Student: A tyrosine sits on a strand of the target, between a helix and a loop, at the site this 87-residue minibinder covers. The target is 1-deoxy-D-xylulose-5-phosphate synthase from Campylobacterales.

Target sequence: MHDVGIMSLPVKFAIDRAGIVGEDGETHQGLLDIAYLRPIPHMVLLAPRDNATLKQAIYFANQYNQGPCAFRYPRGAFLLPDGVFGAKPYTLGKCEWLQEGGKILLVGYGNGVGRAYATLKLLEAEGLKVGLLDLCFLKPLDSALKEILPRYSKIYVFSDSYLMGGVGSALLEFLGGGVCLKSFEVGDLYVLHGNTTLVERSLKIDPQSLAQEILKDNP

Starting binder: STVRELPVRVRDLDDDDDDDELPARLYVIEDDDDDDDDDDDDDRPYPAFLLADDGRFMQVRATALRGGTEWTVVDDDGERYRAVVIN

Predicted starting complex, target first:
């Protein structure tokens, strides 16, 4: 029990007729699932932000018959409470704009949306307005992002775990450059055993620390 | 396939010291191709998901009992649960 913290990373599973992706034989360790699954041809990969969108992901994946489909969920509870944002059915490859803002955009997926929302509230208390986007799909990425994201001065990516998932790099590649993007992820280090909030503070990836970094970047 | 959402109370069958029931939702994925069912298909496990009220989410296999009013639920670690549908 005491060393489970590293192995408590979000576990993903797939609901497809092939069963192979969903059998967890290749992706049962959580962190590696994004890097492993995204290269798979025709893979559809969802990252719900809360319990309501998790329900929508179950329904979407059950109805999706055109190839492999997976969705991610946290080992523990979602950080974003239910009812903060409404839940809509997923549309393949479409992100969701949760809040409009100025020239700064917070982009989240999975529990990253909850962390981004907590950070957003701190930024607003300091007078900085930011937008909030839920990626919804890690693959395919929403093609509209190619036209919209370059118009922002700064983009901050919040992963569904605080460990590196490669989504910031995937967005940069997808956009072909021309954006100013920063990912809030810890490298490949194994996380120390302990309370998630205390671990986030020791790594300075808690919402207070992230808000201060964003404020420093945007005086 | 269709998704049946069932409110349930869940009890761990493999923990002799824990008789507590936990409210949960069981999402059962039923195959639309029901004509494959034989006389003994009533005990065939279905792919399913269990979302406990404490926020824990698990991929499971669910086998209907008593006409679907109870279910045996097995998680990826082989832990067994009994889920009783609540109205």
């Amino acid at each position: 029990m005491h060393d489970v913290g590293i192995m408590s990373l979000p576990v993903k599973f797939a609901i497809d007729r092939a069963g192979i992706v969903g059998e967890d034989g290749e992706t049962h360790q959580g962190l590696l699932d994004i890097a492993y699954l995204r290269p798979i041809p025709h893979m559809v990969l969802l990252a719900p932000r809360d319990n309501a969108t998790l329900k929508q992901a179950i329904y979407f994946a059950n109805q999706y018959n055109q190839g492999p489909c997976a969705f991610r969920y946290p080992r523990g509870a979602f950080l974003l409470p239910d009812g903060v944002f409404g839940a809509k059915p997923y549309t393949l490859g479409k992100c969701e704009w949760l809040q409009e803002g100025g020239k700064i955009l917070l982009v989240g997926y999975g529990n990253g949306v909850g962390r981004a929302y907590a950070t957003l509230k701190l930024l607003e208390a300091e007078g900085l307005k930011v937008g909030l986007l839920d990626l919804c799909f890690l693959k395919p990425l929403d093609s509209a992002l190619k036209e919209i994201l370059p118009r922002y001065s700064k983009i901050y990516v919040f992963s569904d775990s605080y460990l590196m998932g490669g989504v910031g790099s995937a967005l940069l590649e997808f956009l072909g450059g021309g954006v100013c993007l920063k990912s809030f992820e810890v490298g490949d280090l194994y996380v120390l055993h302990g309370n998630t909030t205390l671990v986030e503070r020791s790594l300075k990836i808690d919402p207070q620390s992230l808000a201060q970094e964003i404020l420093k970047d945007n005086p | 396939s269709t998704v049946r959402e069932l409110p349930v109370r869940v009890r761990d069958l493999d923990d002799d010291d824990d008789d507590d029931e936990l409210p949960a939702r069981l999402y059962v994925i039923e195959d639309d191709d029901d004509d494959d069912d034989d006389d003994d298909d009533d005990d065939r496990p279905y792919p399913a998901f269990l979302l406990a009220d404490d926020g824990r989410f698990m991929q499971v296999r669910a086998t209907a009992l008593r006409g679907g009013t109870e279910w045996t639920v097995v998680d990826d670690d082989g832990e067994r649960y009994r889920a009783v549908v609540i109205n």

Tutor: Every structure and binding outcome here is a computer prediction, with nothing measured. Initially, binder Phe57 rests against that tyrosine, Tyr73, and binder Phe49 lies on nearby hydrophobic residues. Binder Val3, Glu5 and Tyr27 face the target helix. Each mutant is compared with the baseline, the best design so far.

Student: Does predicted binding rise after S1D+F49E?

Tutor: No, it falls. Binder Ser1 has a backbone hydrogen bond to target Asn62, and binder Phe49 nestles against target Phe13, Ile15, Ile58 and Phe71. The mutant has no reliable placement. Burying a carboxylate in that greasy patch is probably costly, though either replacement could contribute.

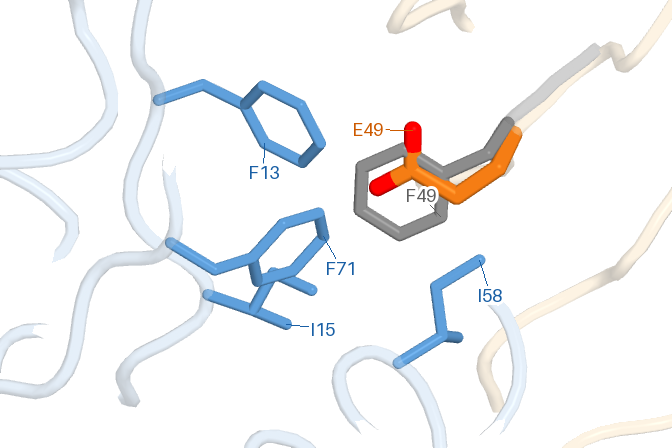
F49E overlaid near target Phe13, Ile15, Ile58 and Phe71, with the old side chain gray, the new one orange and target residues blue. Here and below, any dashes link polar atoms that lie close in one sampled model; the text follows the consensus of the predictions, so the two can differ.

Student: Is I29L+F57L likely to make the binder stickier?

Tutor: No, it is predicted to be less sticky. Binder Ile29 only grazes target Asn62, whereas Phe57 lies against target Leu54, Ile58, Phe71 and Tyr73. Losing the ring is the likelier cause, but the replacements come together and the new contacts are uncertain.

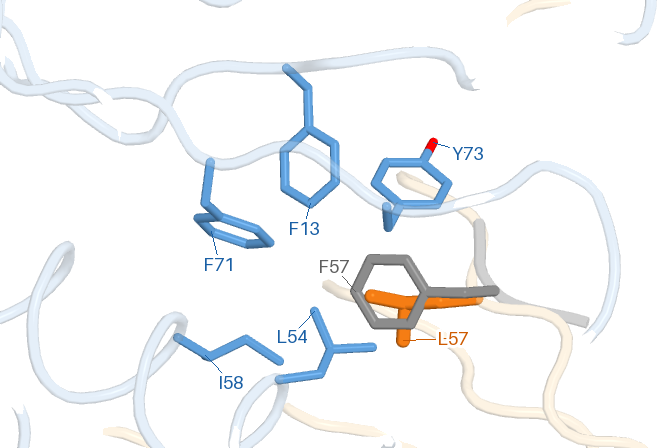
F57L overlaid among target Leu54, Ile58, Phe71 and Tyr73.

Student: Is S1H+F49I+M58L expected to enhance or reduce affinity?

Tutor: It is expected to reduce it, and no dependable complex emerges. Binder Met58 has no lasting target contact to lose, while Ser1 and Phe49 both engage the target. Isoleucine keeps position 49 hydrophobic, so shape may matter too, although this mutant cannot isolate that.

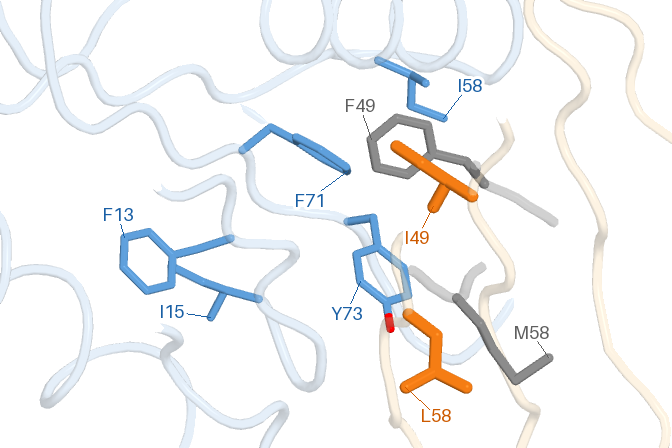
F49I and M58L with target Phe13, Ile15, Ile58, Phe71 and Tyr73.

Student: I only have budget for mutants that improve binding. Does F49N qualify?

Tutor: It doesn't; predicted binding goes down. Here binder Phe49 changes alone, and that suffices to leave the docking uncertain. A small polar amide presumably cannot cover target Ile58, Phe71 and their neighbours as the ring does.

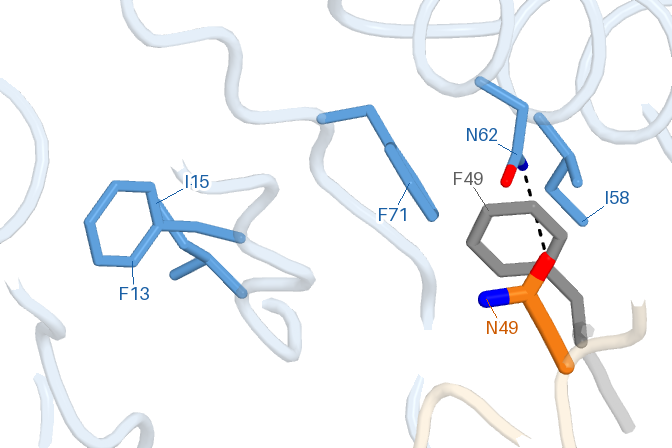
F49N beside target Phe13, Ile15, Ile58 and Phe71.

Student: Does computed binding rise after Y27L?

Tutor: Yes, it rises, and this becomes the baseline. Binder Leu27 touches target Lys55 and Ile58, just as the tyrosine does, but the binder shifts. Its Phe49 trades target Phe13 for Tyr73, its Leu51 reaches target Lys55, and its Phe57 leaves target Ile58 and Phe71 while gaining Pro74. The smaller side chain may let the sheet settle better against the helix.

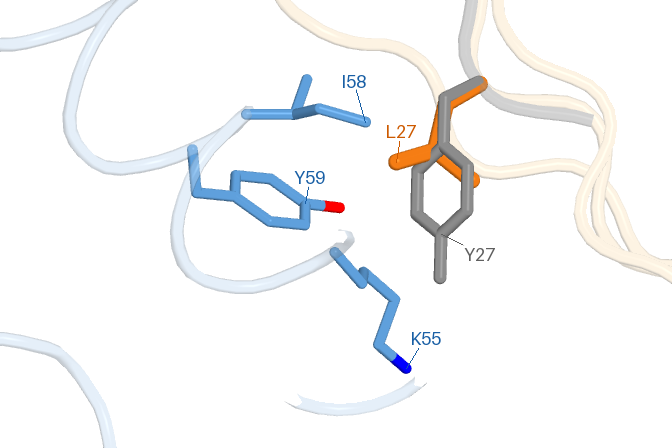
Y27L overlaid against target Lys55, Ile58 and Tyr59.

Student: Is D77N likely to make the binder stickier?

Tutor: No, the prediction is less sticky. Binder Asp77, in a loop, forms a salt bridge with target Arg75, while asparagine holds no stable contact. The side chains are similar in size, which points to the negative charge as the useful feature.

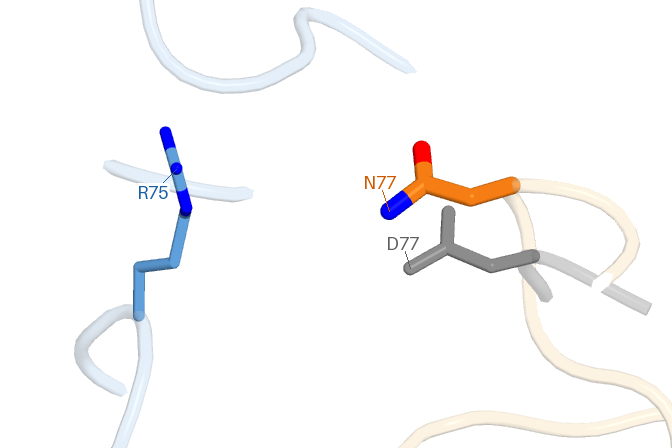
D77N with target Arg75.

Student: On this baseline, should F57L alone enhance or reduce affinity?

Tutor: It is expected to reduce it greatly. Binder Phe57 now contacts target Asn51, Leu54, Tyr73 and loop residues Pro74, Gly76, Ala77 and Phe78, with a main-chain hydrogen bond to Gly76. With leucine, the binder finds no convincing position. Its branched shape may fit poorly where the flat ring lies.

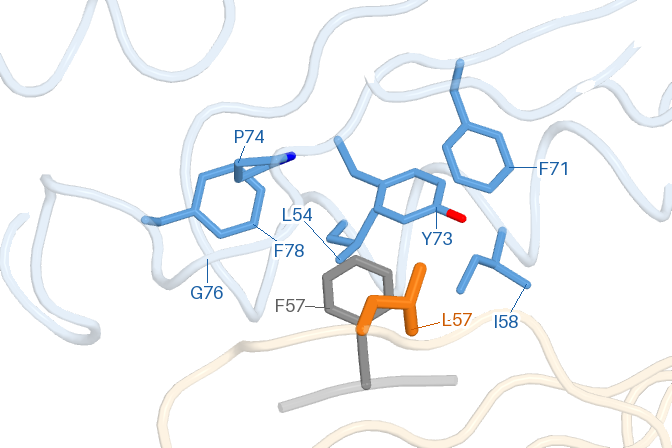
F57L among target Leu54, Tyr73, Pro74, Gly76 and Phe78.

Student: Does I29Q+F49I+A52S earn a place in my budget?

Tutor: It doesn't; modelled binding drops sharply. In the baseline, binder Ile29 brushes target Asn62, Phe49 sits against target Ala14, Ile58, Phe71 and Tyr73, and the Ala52 backbone bonds to target Asn51. The mutant's arrangement is unresolved. The drop fits a need for Phe49, but the other replacements may share the blame.

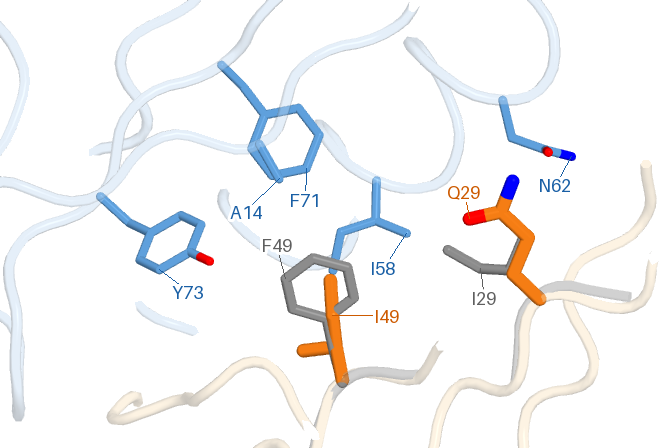
F49I and I29Q overlaid near target Ala14, Ile58, Asn62, Phe71 and Tyr73.

Student: Does predicted binding rise after Q59F?

Tutor: No, it stays about flat, so glutamine remains. Binder Gln59 hydrogen-bonds to target Tyr73, which phenylalanine only skims. Either that bond is worth little or the light ring contact makes up for it.

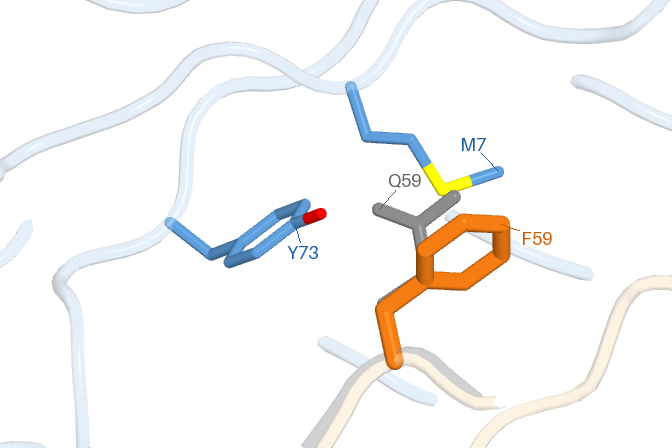
Q59F overlaid beside target Met7 and Tyr73.

Student: Is V3S+F57W likely to give a stickier binder?

Tutor: No, it is predicted to be far less sticky, with no trustworthy bound structure. Binder Val3 leans on target Tyr59 and Asn62, and serine offers less nonpolar surface. Tryptophan at binder position 57 may crowd target Tyr73 and the adjoining loop. The effects cannot be separated.

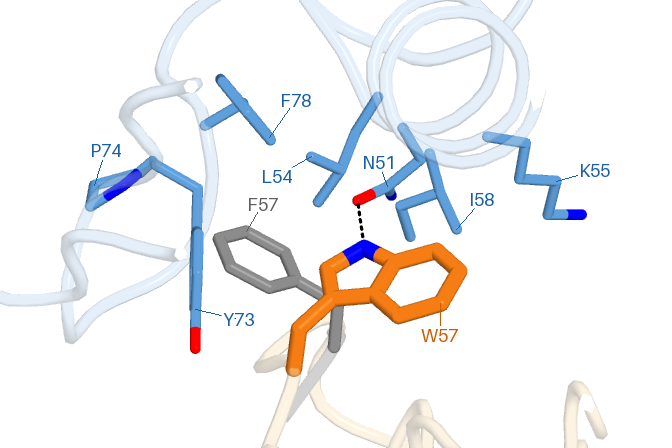
F57W with target Asn51, Leu54, Tyr73, Pro74 and Phe78.

Student: Is G55H expected to be affinity-enhancing or affinity-reducing?

Tutor: It is expected to be reducing. Binder Gly55 has a backbone hydrogen bond to target Asn51. Histidine instead touches target Ala77 and Asp82, hydrogen-bonding to the latter. The binder moves: its Phe49 loses target Tyr73, and its Phe57 gains target Ile58 but loses Pro74 and Gly76. The new contacts apparently fail to repay that displacement.

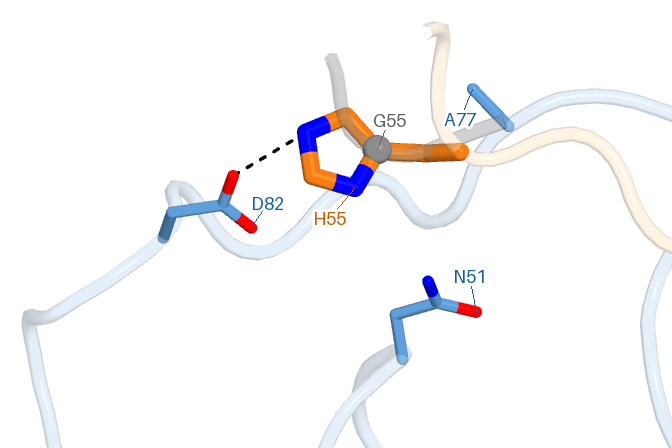
G55H near target Asn51, Ala77 and Asp82.

Student: If I pay only for improved binding, does F57A qualify?

Tutor: It qualifies; predicted binding goes up, and it joins Y27L in the baseline. Of the ring's broad contacts, binder Ala57 keeps only target Tyr73. However, binder Gly55 now bonds backbone to backbone with target Phe78, and binder Arg56 meets target Ala77. Binder Gln59 switches to a backbone hydrogen bond with Tyr73. A methyl group may let the strand lie closer to the target loop, whereas leucine may lose the ring's fit without freeing enough room.

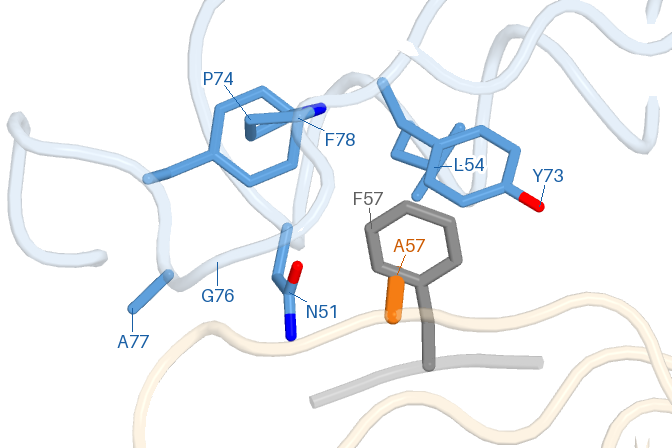
F57A among target Leu54, Tyr73, Gly76, Ala77 and Phe78.

Student: Does modelled binding rise after E5I+L27D+R56M?

Tutor: No, it falls steeply, and the binder cannot be placed with confidence. Isoleucine cannot reproduce binder Glu5's salt bridge to target Lys55 or its hydrogen bond to target Tyr59. Aspartate puts charge where binder Leu27 meets target Ile58, and methionine replaces the arginine lying on target Ala77. Any of these could hurt.

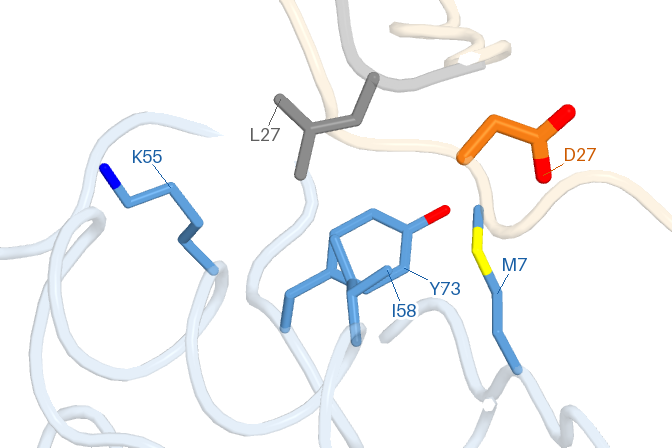
L27D overlaid near target Met7, Lys55, Ile58 and Tyr73.

Student: Is G55L likely to make it stickier?

Tutor: No, it is computed to be much less sticky. Binder Gly55 pairs with the backbone of target Phe78, and the leucine mutant has no credible docking. As with histidine, bulk here probably interferes with the strand's close approach.

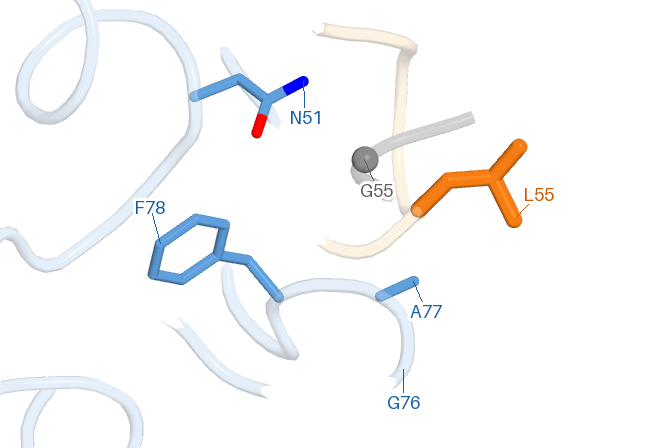
G55L overlaid beside target Asn51, Gly76, Ala77 and Phe78.

Student: Should I expect L22I+G55S+T69R to enhance or reduce affinity?

Tutor: Expect it to enhance affinity; all three enter the baseline. Binder Ser55 preserves the backbone bond to target Phe78 and also rests against that residue. Binder positions 22 and 69 have no persistent target contact before or after. Serine is a plausible contributor, being small enough to fit, but no mutant tests it alone.

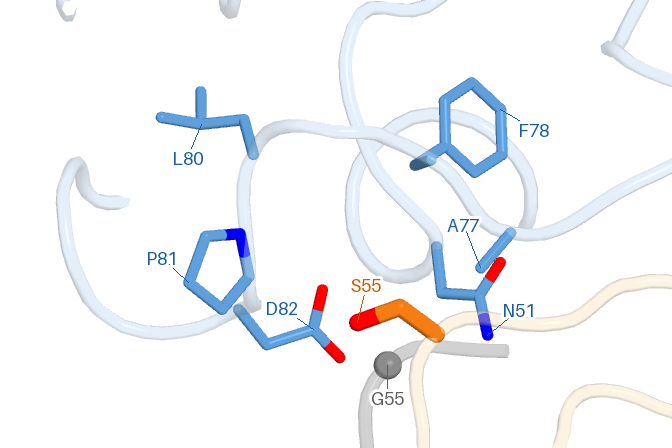
G55S with target Asn51, Ala77, Phe78 and Leu80.

Student: Does T2S+A52L qualify for my budget?

Tutor: It does; computed binding goes up, and both are carried forward. Binder residue 2 still just brushes target Asn62, and binder residue 52 keeps its backbone hydrogen bond to target Asn51. The contacts do not explain this gain.

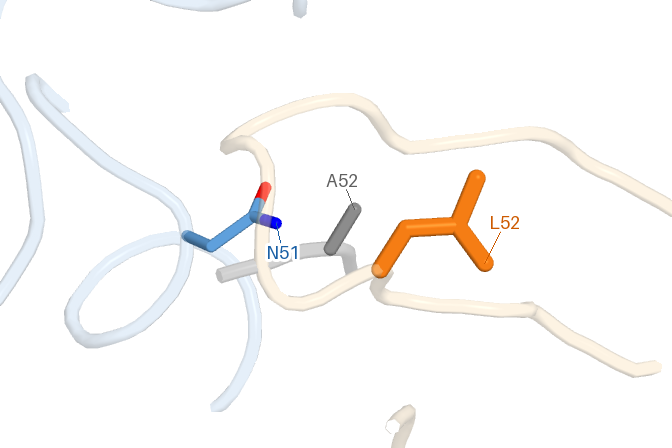
A52L beside target Asn51.

Student: Does predicted binding rise after E5K?

Tutor: No, it falls a long way. Binder Glu5 lies along target Lys55, pairs with its charge and hydrogen-bonds to target Tyr59. The mutant gives no reliable complex, probably because lysine turns that attraction into repulsion.

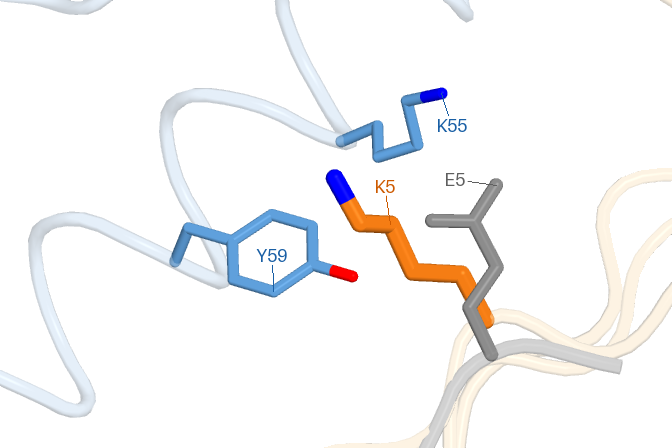
E5K overlaid near target Lys55 and Tyr59.

Student: Is E30V likely to make the binder stickier?

Tutor: No, predicted binding is about unchanged, and the baseline stands. Neither glutamate nor valine at binder position 30 steadily touches the target, which may be why such different chemistry matters so little.

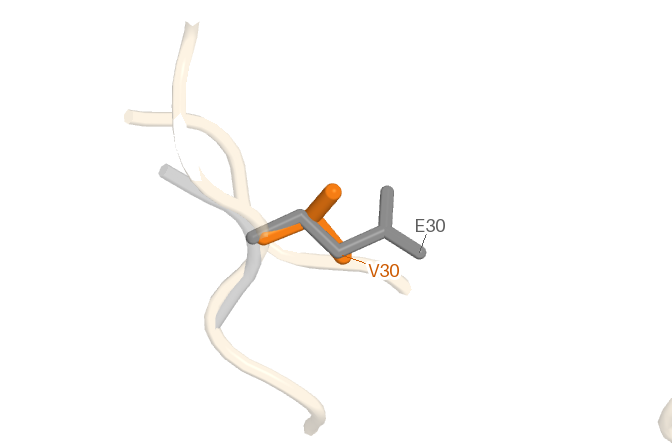
E30V, with no target residue close enough to be drawn.

Student: Which design comes out best overall?

Tutor: The one carrying T2S+L22I+Y27L+A52L+G55S+F57A+T69R. It is predicted to bind far better than the start, and its interface is modelled with confidence.

Its sequence: SSVRELPVRVRDLDDDDDDDEIPARLLVIEDDDDDDDDDDDDDRPYPAFLLLDDSRAMQVRATALRGGREWTVVDDDGERYRAVVIN

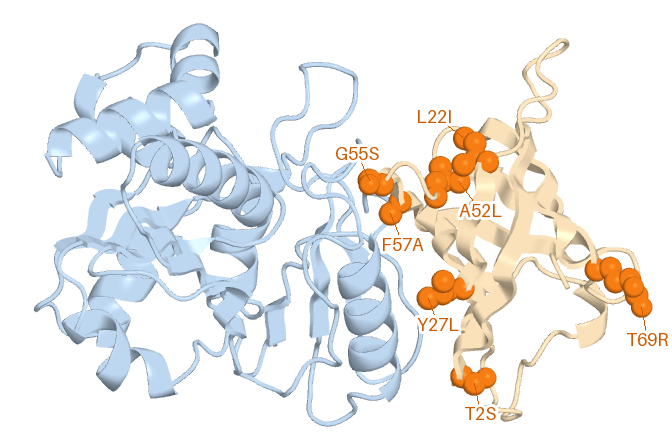
The whole final complex, with the target pale blue, the binder pale orange and side chains that differ from the start as orange spheres.

Student: What does this target want from a binder?

Tutor: The predictions favor a hydrophobic centre: binder Phe49 against target Ala14, Ile58, Phe71 and Tyr73, with binder Leu27, Leu51 and Val3 along the target helix. They also favor acidic partners for the target's positive charges, binder Glu5 for Lys55 and binder Asp77 for Arg75.

Beside the target loop, they favor alanine at binder position 57 and glycine or serine at 55, apparently leaving room for backbone hydrogen bonds to target Phe78 and Tyr73. The backbones of binder Leu52 and Arg56 hold target Asn51.

They disfavor giving up the ring at binder position 49, reversing the charge at 5, neutralizing it at 77, adding bulk at 55, or putting leucine at 57. There, alanine beats phenylalanine while leucine trails it, so the predictions reward how the whole strand fits more than how much one side chain touches.